# Editing a nanobody against a TfoX N-terminal domain protein

The target is a TfoX N-terminal domain-containing protein from Actinomycetes. Its site is built mainly from strands and loops, where methionines and aromatic side chains lie among positively charged residues.

Target sequence, possibly one domain of the protein: MPYDEQLAERVRAALAGRTVREVRMFGGLSFMVDERLTVAADSHGRLMLKIDPSRFDELVARPGAAQGEMRGRSMGPGWLVVDGTGTDSEDDLGRWVGEALAHRDSEG

Starting nanobody (VHH): QWQLVESGGGLVQAGGSLRLSCTASGFFVSDYPTGWYRQTAGNEREWVAWINIFGNLYYADSVKGRFTISRDNAKNTVYLQMNSLKPEDTAVYYCAASYDWDFRSGNAPYWGQGTPVTVSS

The two are predicted to dock like this:
């Protein structure tokens, strides 16, 4: 599989109770919450998540978080990539998924 | 059910302009790399321009400086503004949304039916 299966299962568990459709995209597994791209698990154990851009500076400062680059291009302030050091505990993963869900819900 | 509908094609003289539209239903264009291919008779489809989910824009060398792709998320529509048209731009233009990061792979669940563009000399 072209994505980290353990991370994907952990994300799936963190999204329990939501309406989620999983789509193989971008060489990983994307989680469409209420039919909107919300989080993804890549093949390198990283979590990609869509966030409120106004919170980028605060969130990117947390352990394991970075502004992602895709093929040499910035993802912009509406996206974060979090490596395994930032998602190691279930509490840390849950907080990141929670940030993405809060943004998803704010979009209406 | 995913659907893509192109419009705006037609006949135009060389040097003229056209604006193509691609409106999606069943999904949001902001969640997928989306863009345009074109096809001339007897040839394979070739990519023209695309926009990724982050808003980055990409153009084939043959259209750089003449074509502009844009996206209106409120209308769930992607546009291709084609300026300084040449007879070699004559083709059927197709809109597509991609499952791959690289739109140029052509791995798309849905394609539009195409809108013909004819550029007369």
């Amino acid at each position: 599989m072209p994505y980290d299966e353990q991370l994907a299962e952990r994300v799936r568990a963190a999204l329990a109770g939501r309406t989620v459709r999983e789509v193989r995209m971008f060489g990983g597994l994307s989680f469409m919450v209420d039919e909107r791209l919300t989080v993804a698990a890549d093949s390198h154990g990283r979590l990609m998540l869509k966030i409120d851009p106004s919170r980028f500076d605060e969130l990117v400062a947390r352990p394991g978080a970075a502004q992602g680059e895709m093929r040499g291009r910035s993802m912009g302030p509406g996206w974060l990539v979090v490596d395994g050091t930032g998602t190691d505990s279930e509490d840390d993963l849950g907080r990141w998924v929670g940030e993405a869900l809060a943004h998803r819900d704010s979009e209406g | 059910q995913w659907q893509l509908v192109e419009s705006g094609g037609g006949l135009v003289q060389a040097g003229g302009s056209l604006r193509l539209s691609c409106t999606a239903s069943g999904f949001f264009v902001s969640d997928y790399p989306t863009g345009w291919y074109r096809q001339t008779a007897g040839n394979e489809r070739e990519w023209v321009a695309w926009i990724n989910i982050f808003g980055n824009l990409y153009y084939a060398d043959s259209v750089k400086g003449r074509f502009t792709i844009s996206r209106d998320n409120a209308k769930n529509t992607v546009y291709l503004q084609m300026n300084s048209l040449k007879p070699e731009d004559t083709a059927v233009y197709y809109c597509a949304a991609s499952y791959d990061w690289d739109f140029r792979s052509g791995n798309a669940p849905y394609w539009g039916q195409g809108t013909p563009v004819t550029v007369s000399s």

Structures and outcomes alike are computed from modelled interfaces, not measured. Numbering runs sequentially along each chain, without an antibody scheme. Every edit is to the binder, and each trial starts from and is compared with the incumbent, the best design so far.

## 1. N56D + W101V

Might the N56D + W101V variant be expected to bind the target more poorly?

Yes, poorer binding is expected. In the incumbent, N56 in CDR2 rests against target R73, while W101 in CDR3 covers target F26 and M70. The variant has no reliable modelled placement, so its contacts cannot show which edit is responsible. Neither is kept.

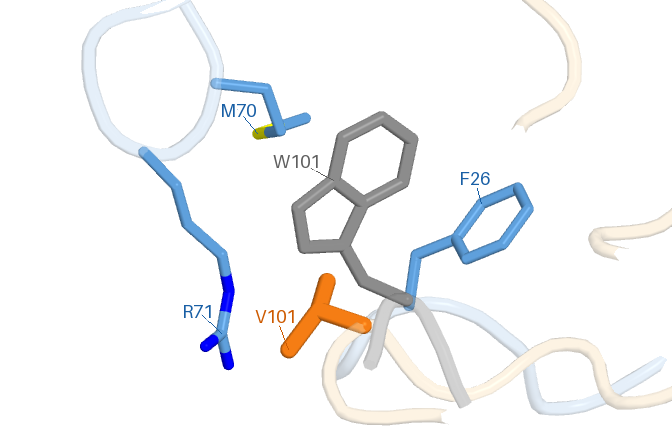
W101V overlaid on the earlier pose, with the old side chain gray, the new one orange and target F26, M70 and R71 blue. The close-ups each come from a single predicted structure, whose polar contacts are dashed; the discussion ignores those that don't recur across predictions.

## 2. D31Q + D100I

Would D31Q + D100I strengthen how the binder grips the target?

No, the predicted grip weakens, and the incumbent stays. D31 in CDR1 packs against target M32, R36 and L37, forming a salt bridge with R36 and a hydrogen bond to the L37 backbone. D100 in CDR3 only grazes target F26. The new contacts are uncertain, but glutamine cannot form that salt bridge, a plausible cost.

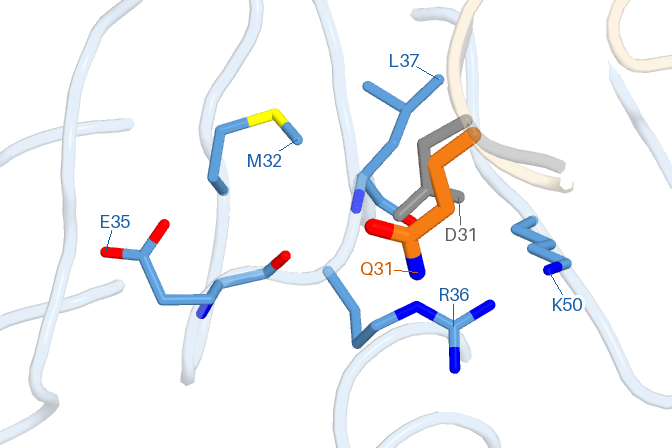
D31Q overlaid on the earlier pose, near target M32, R36 and L37.

## 3. D31L + N56L

What is the verdict on D31L + N56L: a help, a hindrance, or neither for binding?

A predicted hindrance, so both edits are dropped. Leucines replace the binder's aspartate beside target R36 and its asparagine beside target R73. They are similar in size to the originals, but their side chains offer neither charge nor hydrogen bonds. That may matter here, though no dependable complex emerges to confirm it.

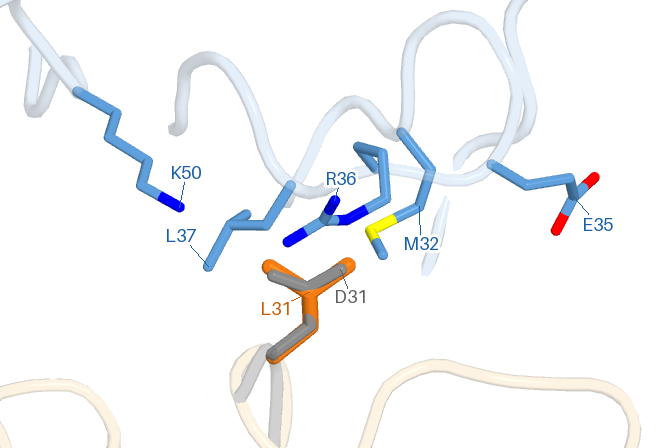
D31L overlaid on the earlier pose, beside target M32, R36 and L37.

## 4. D31Q + Y58Q

True or false: would D31Q + Y58Q cost the binder some of its binding?

True, a loss is predicted, and the incumbent remains. The binder again gives up the charge that pairs with target R36, and CDR2 loses the Y58 ring lying against target R73. Either could contribute, since where the glutamines settle is unresolved.

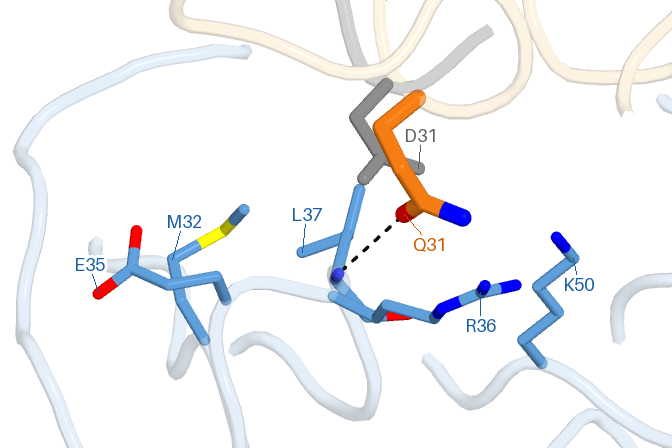
D31Q with target M32, E35, R36, L37 and K50.

## 5. D31G + Y58S

Suppose someone swaps in D31G + Y58S. Would that be an upgrade for binding?

No, it is a computed downgrade and is set aside. Glycine removes the side chain that meets target M32, R36 and L37, while serine offers target R73 much less surface than tyrosine. Lost contact is a reasonable inference, although the variant cannot be placed with confidence.

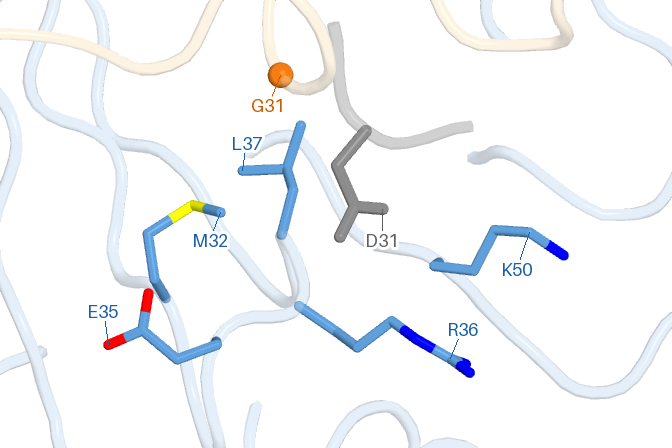
D31G beside target M32, R36 and L37.

## 6. F54L + Y99D

Might the F54L + Y99D variant be expected to bind more poorly?

Yes, weaker binding is expected, leaving the incumbent in place. F54 in CDR2 sits against target M75 and W79. Y99 in CDR3 touches target V23 and shares a backbone-to-backbone hydrogen bond with target F26. The new arrangement is unclear, but a smaller leucine and a charged aspartate probably suit these nonpolar neighbours less well.

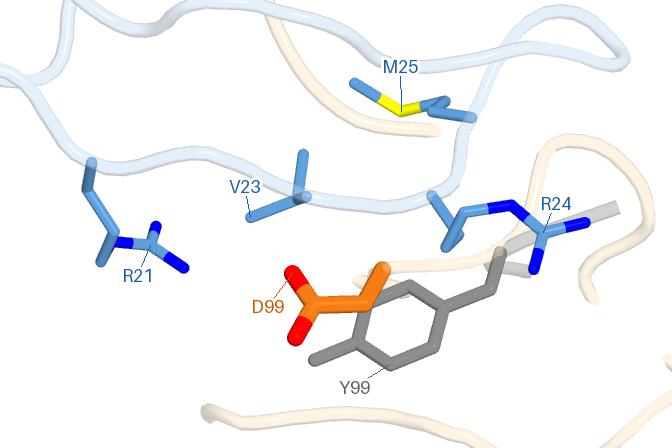
Y99D with target R21, V23, R24 and M25.

## 7. F28L + Y32M

Would F28L + Y32M strengthen the binder's grip?

No, the modelled grip loosens, and neither edit carries forward. Both positions lie in CDR1, where F28 leans on target R36 and Y32 on target M25 and M32. The replacements are hydrophobic but lack flat rings, so shape may matter. Without a trustworthy structure for the variant, this remains a guess.

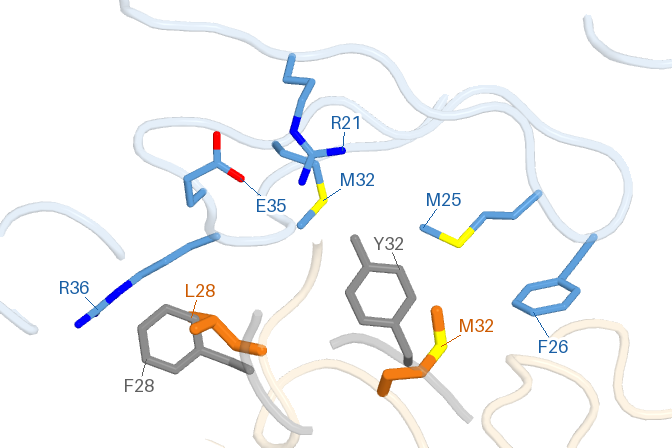
F28L + Y32M among target R21, M25, M32 and R36.

## 8. D31Y + W101I

Is D31Y + W101I a help, a hindrance, or neither for binding?

A hindrance, by prediction, so the starting design stays. A bulky neutral ring replaces the acid paired with target R36, and isoleucine replaces the tryptophan on target F26 and M70. No convincing placement results. The missing charge is a recurring suspect, though it is never tested alone.

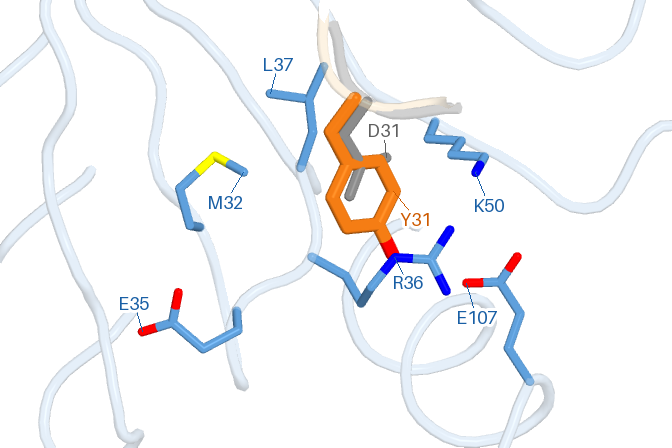
D31Y overlaid on the earlier pose, near target M32, R36, L37 and K50.

## 9. D100S + W101D

True or false: would D100S + W101D cost the binder some binding?

False; it gains greatly in predicted binding and becomes the incumbent. In CDR3, S100 packs against target F26, which D100 only brushed. D101 keeps the tryptophan's contact with F26, gives up target M70, and hydrogen bonds through its own backbone to target R71.

Elsewhere, binder D31 gains a salt bridge with target K50, Y32 a hydrogen bond to target R21, and F54 contact with target M48. Binder D31 loses its packing on target R36, and D102 its packing and salt bridge with target R71. Moving the acid along the loop and shedding bulk may let the whole interface seat better, but neither edit can take the credit alone.

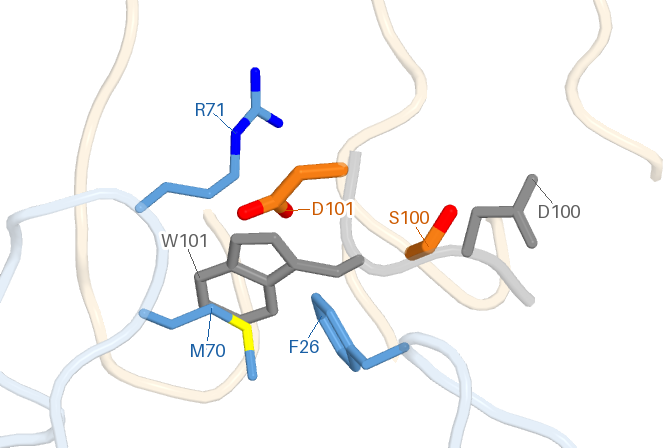
D100S + W101D with target F26, M70 and R71.

## 10. N56D + Y58I

Suppose N56D + Y58I is swapped in. Would that be an upgrade for binding?

No, a large downgrade is predicted, and the pair is discarded. Binder N56 and Y58 both lie against target R73. An aspartate near an arginine looks attractive, yet the variant finds no dependable position. Any attraction may be poorly aligned, or outweighed by the loss of the tyrosine.

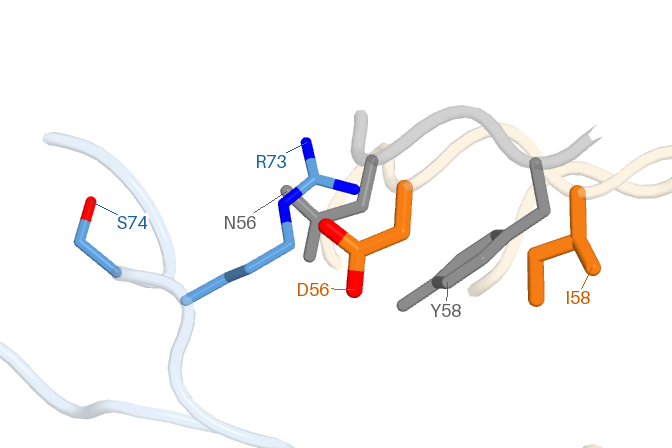
N56D + Y58I beside target R73 and S74.

## 11. S30Q + N56W

Might the S30Q + N56W variant be expected to bind more poorly?

No; it is expected to bind better, and it becomes the incumbent. Where N56 met only target R73, W56 spreads across target M70, R73 and S74 and hydrogen bonds to the S74 backbone. In CDR1, Q30 gives up serine's hydrogen bond to target R36 and merely skims target R36, K50 and E107.

Binder Y58 trades packing on target R73 for a hydrogen bond to target R71, and binder L57 loses its backbone hydrogen bond to R73. Binder D101 gains a salt bridge with R71, while F28 reaches target E35. The broad tryptophan ring seems the likelier source of the gain, but the edits are not tested separately.

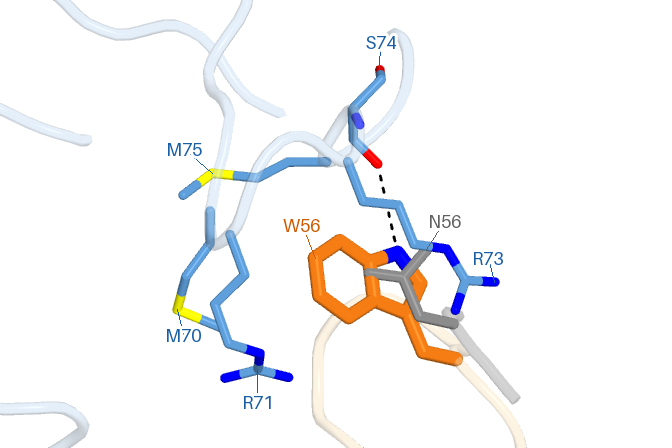
N56W with target M70, R71, R73, S74 and M75.

## 12. F28D + W56E

Would F28D + W56E strengthen the binder's hold on the target?

No, the predicted hold is far weaker, and the incumbent stands. F28 lies against target E35 and R36, and W56 against target M70, R73 and S74. The variant's contacts are unresolved, but acids probably cannot replace this ring packing, and target E35 might repel the new aspartate.

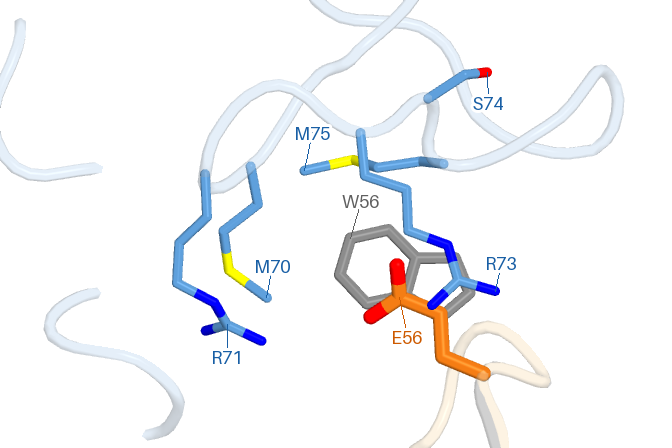
W56E overlaid on the earlier pose, near target M70, R73 and S74.

## 13. D31H + P33M

What is the verdict on D31H + P33M: a help, a hindrance, or neither?

A major hindrance to predicted binding, and it is not kept. H31 preserves the packing on target M32, R36 and L37 and the hydrogen bond to the L37 backbone, but loses the salt bridges with target R36 and K50. M33, also in CDR1, touches target F26 as proline did. However, binder Y99 loses its backbone hydrogen bond with F26, and S100 its packing there. Lost charge pairing and a disturbed fit around F26 may both contribute.

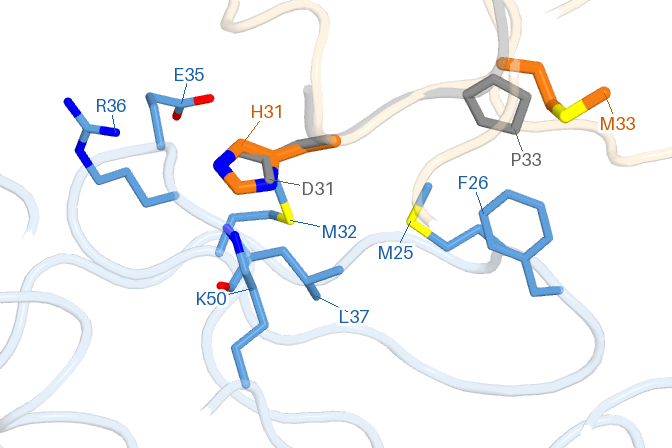
D31H + P33M among target F26, M32, R36, L37 and K50.

## 14. F54L + W56E

True or false: would F54L + W56E cost the binder some binding?

True, the computed loss is large, so the incumbent is unchanged. Binder F54 nestles among target M48, M70, M75 and W79, with W56 also covering M70. Aromatic rings generally pack well with methionine, and removing both probably strips away much of CDR2's support. The variant's placement is too uncertain to confirm this.

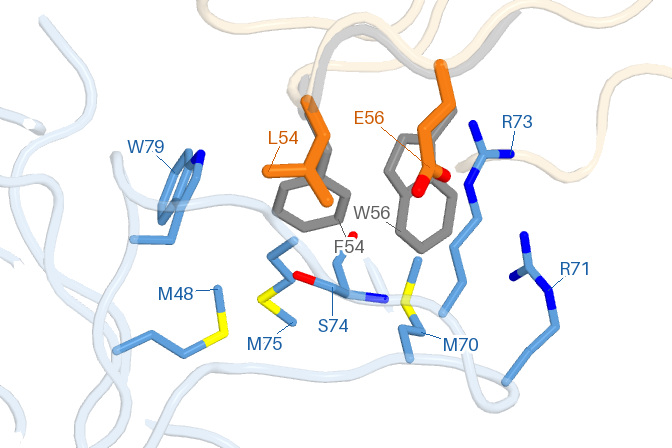
F54L + W56E overlaid on the earlier pose, with target M48, M70, R73, M75 and W79.

## 15. I53F + W56Y

Suppose someone swaps in I53F + W56Y. Would binding get an upgrade?

No, a steep downgrade is predicted, and both edits are dropped. I53 in CDR2 fits against target F26 and W79, where phenylalanine may be too bulky. Tyrosine may not reproduce W56's reach across target M70 and R73 to the S74 backbone. With no reliable complex, either explanation is tentative.

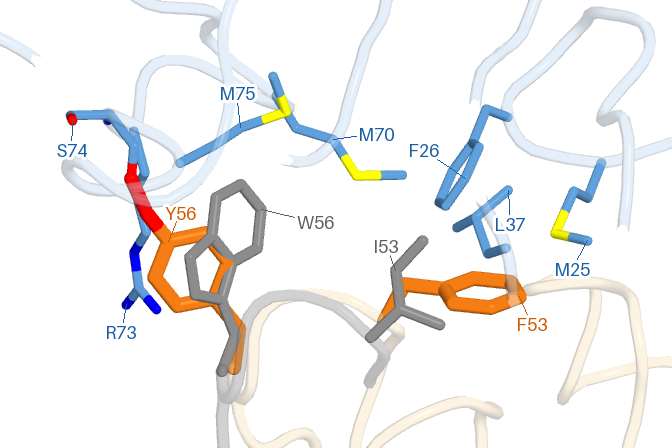
I53F + W56Y near target F26, M70, R73 and S74.

## 16. F54Y + Y99M

Might the F54Y + Y99M variant be expected to bind more poorly?

Yes, far poorer binding is expected, and the incumbent stays. Y54 retains contact with target M48, M70, M75 and W79 and adds target F26, so its contacts reveal no obvious harm. M99 still touches target V23 but loses target M25 and the backbone hydrogen bond with F26. Binder S100 also leaves F26, and Y58 loses its hydrogen bond to target R71. The Y99 ring may help hold CDR3 in position.

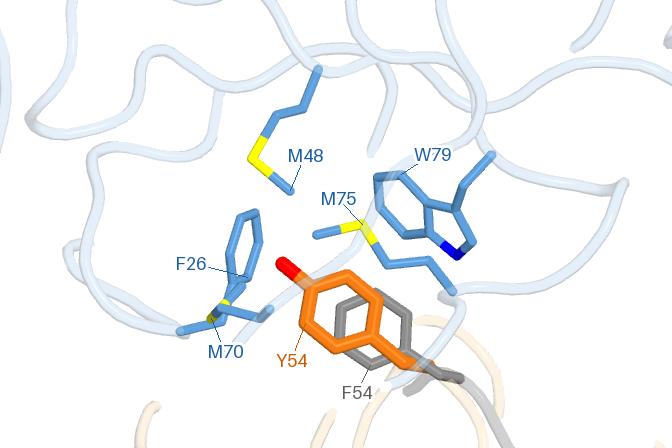
F54Y among target F26, M48, M70, M75 and W79.

## 17. Y99N + S100V

Would Y99N + S100V strengthen how the binder grips the target?

No, the modelled grip weakens sharply, and neither edit is kept. N99 holds on to target V23 but loses target M25 and the backbone hydrogen bond with target F26. Unlike S100, which rests on F26, V100 makes no lasting contact. Binder D31 also parts from target M32, and W56 stops packing on target S74. A new hydrogen bond from Q30 to target K50 and a salt bridge from D31 to target R104 apparently do not compensate.

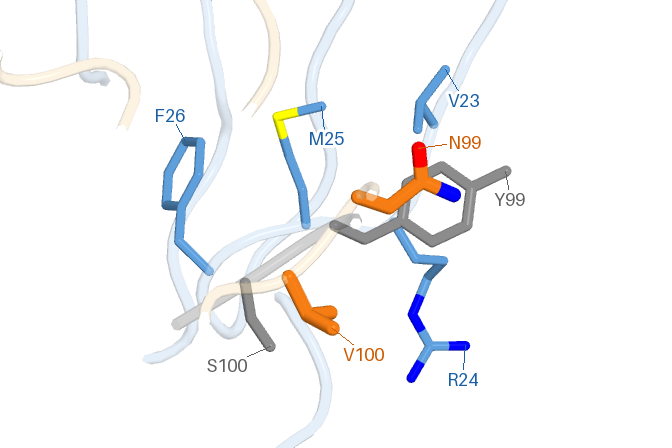
Y99N + S100V with target V23, R24, M25 and F26.

## What the target wants from a binder

The best design overall comes from trial 11 and carries S30Q + N56W + D100S + W101D. It is predicted to bind far better than the start, with a confidently modelled interface.

Final sequence: QWQLVESGGGLVQAGGSLRLSCTASGFFVQDYPTGWYRQTAGNEREWVAWINIFGWLYYADSVKGRFTISRDNAKNTVYLQMNSLKPEDTAVYYCAASYSDDFRSGNAPYWGQGTPVTVSS

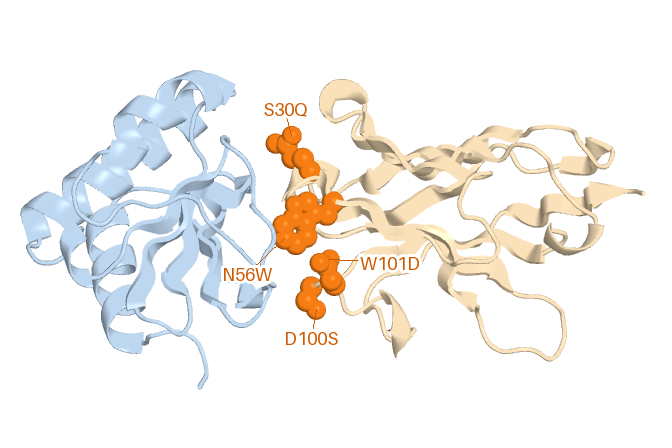
The whole final complex, with the target pale blue, the binder pale orange and side chains that differ from the start as orange spheres.

Because every trial pairs edits, preferences at single positions are inferred. In CDR1, the predictions favor an acid at 31 to pair with target R36 and K50, flanked by aromatic F28 and Y32, with P33 against target F26. In CDR2, they favor I53 against target F26 and W79, F54 in the methionine-rich patch, W56 across target M70, R73 and S74, and Y58 within hydrogen-bonding reach of target R71. In CDR3, they favor Y99 with its backbone bonded to target F26, followed by a small serine at 100 and an aspartate at 101 that pairs with target R71. Binder Q30 shows little sign of carrying the interface.

The predictions argue against neutralizing binder position 31, disturbing the fit around target F26, or trading the rings at binder positions 28, 56 and 99 for acids simply because the site is rich in arginine.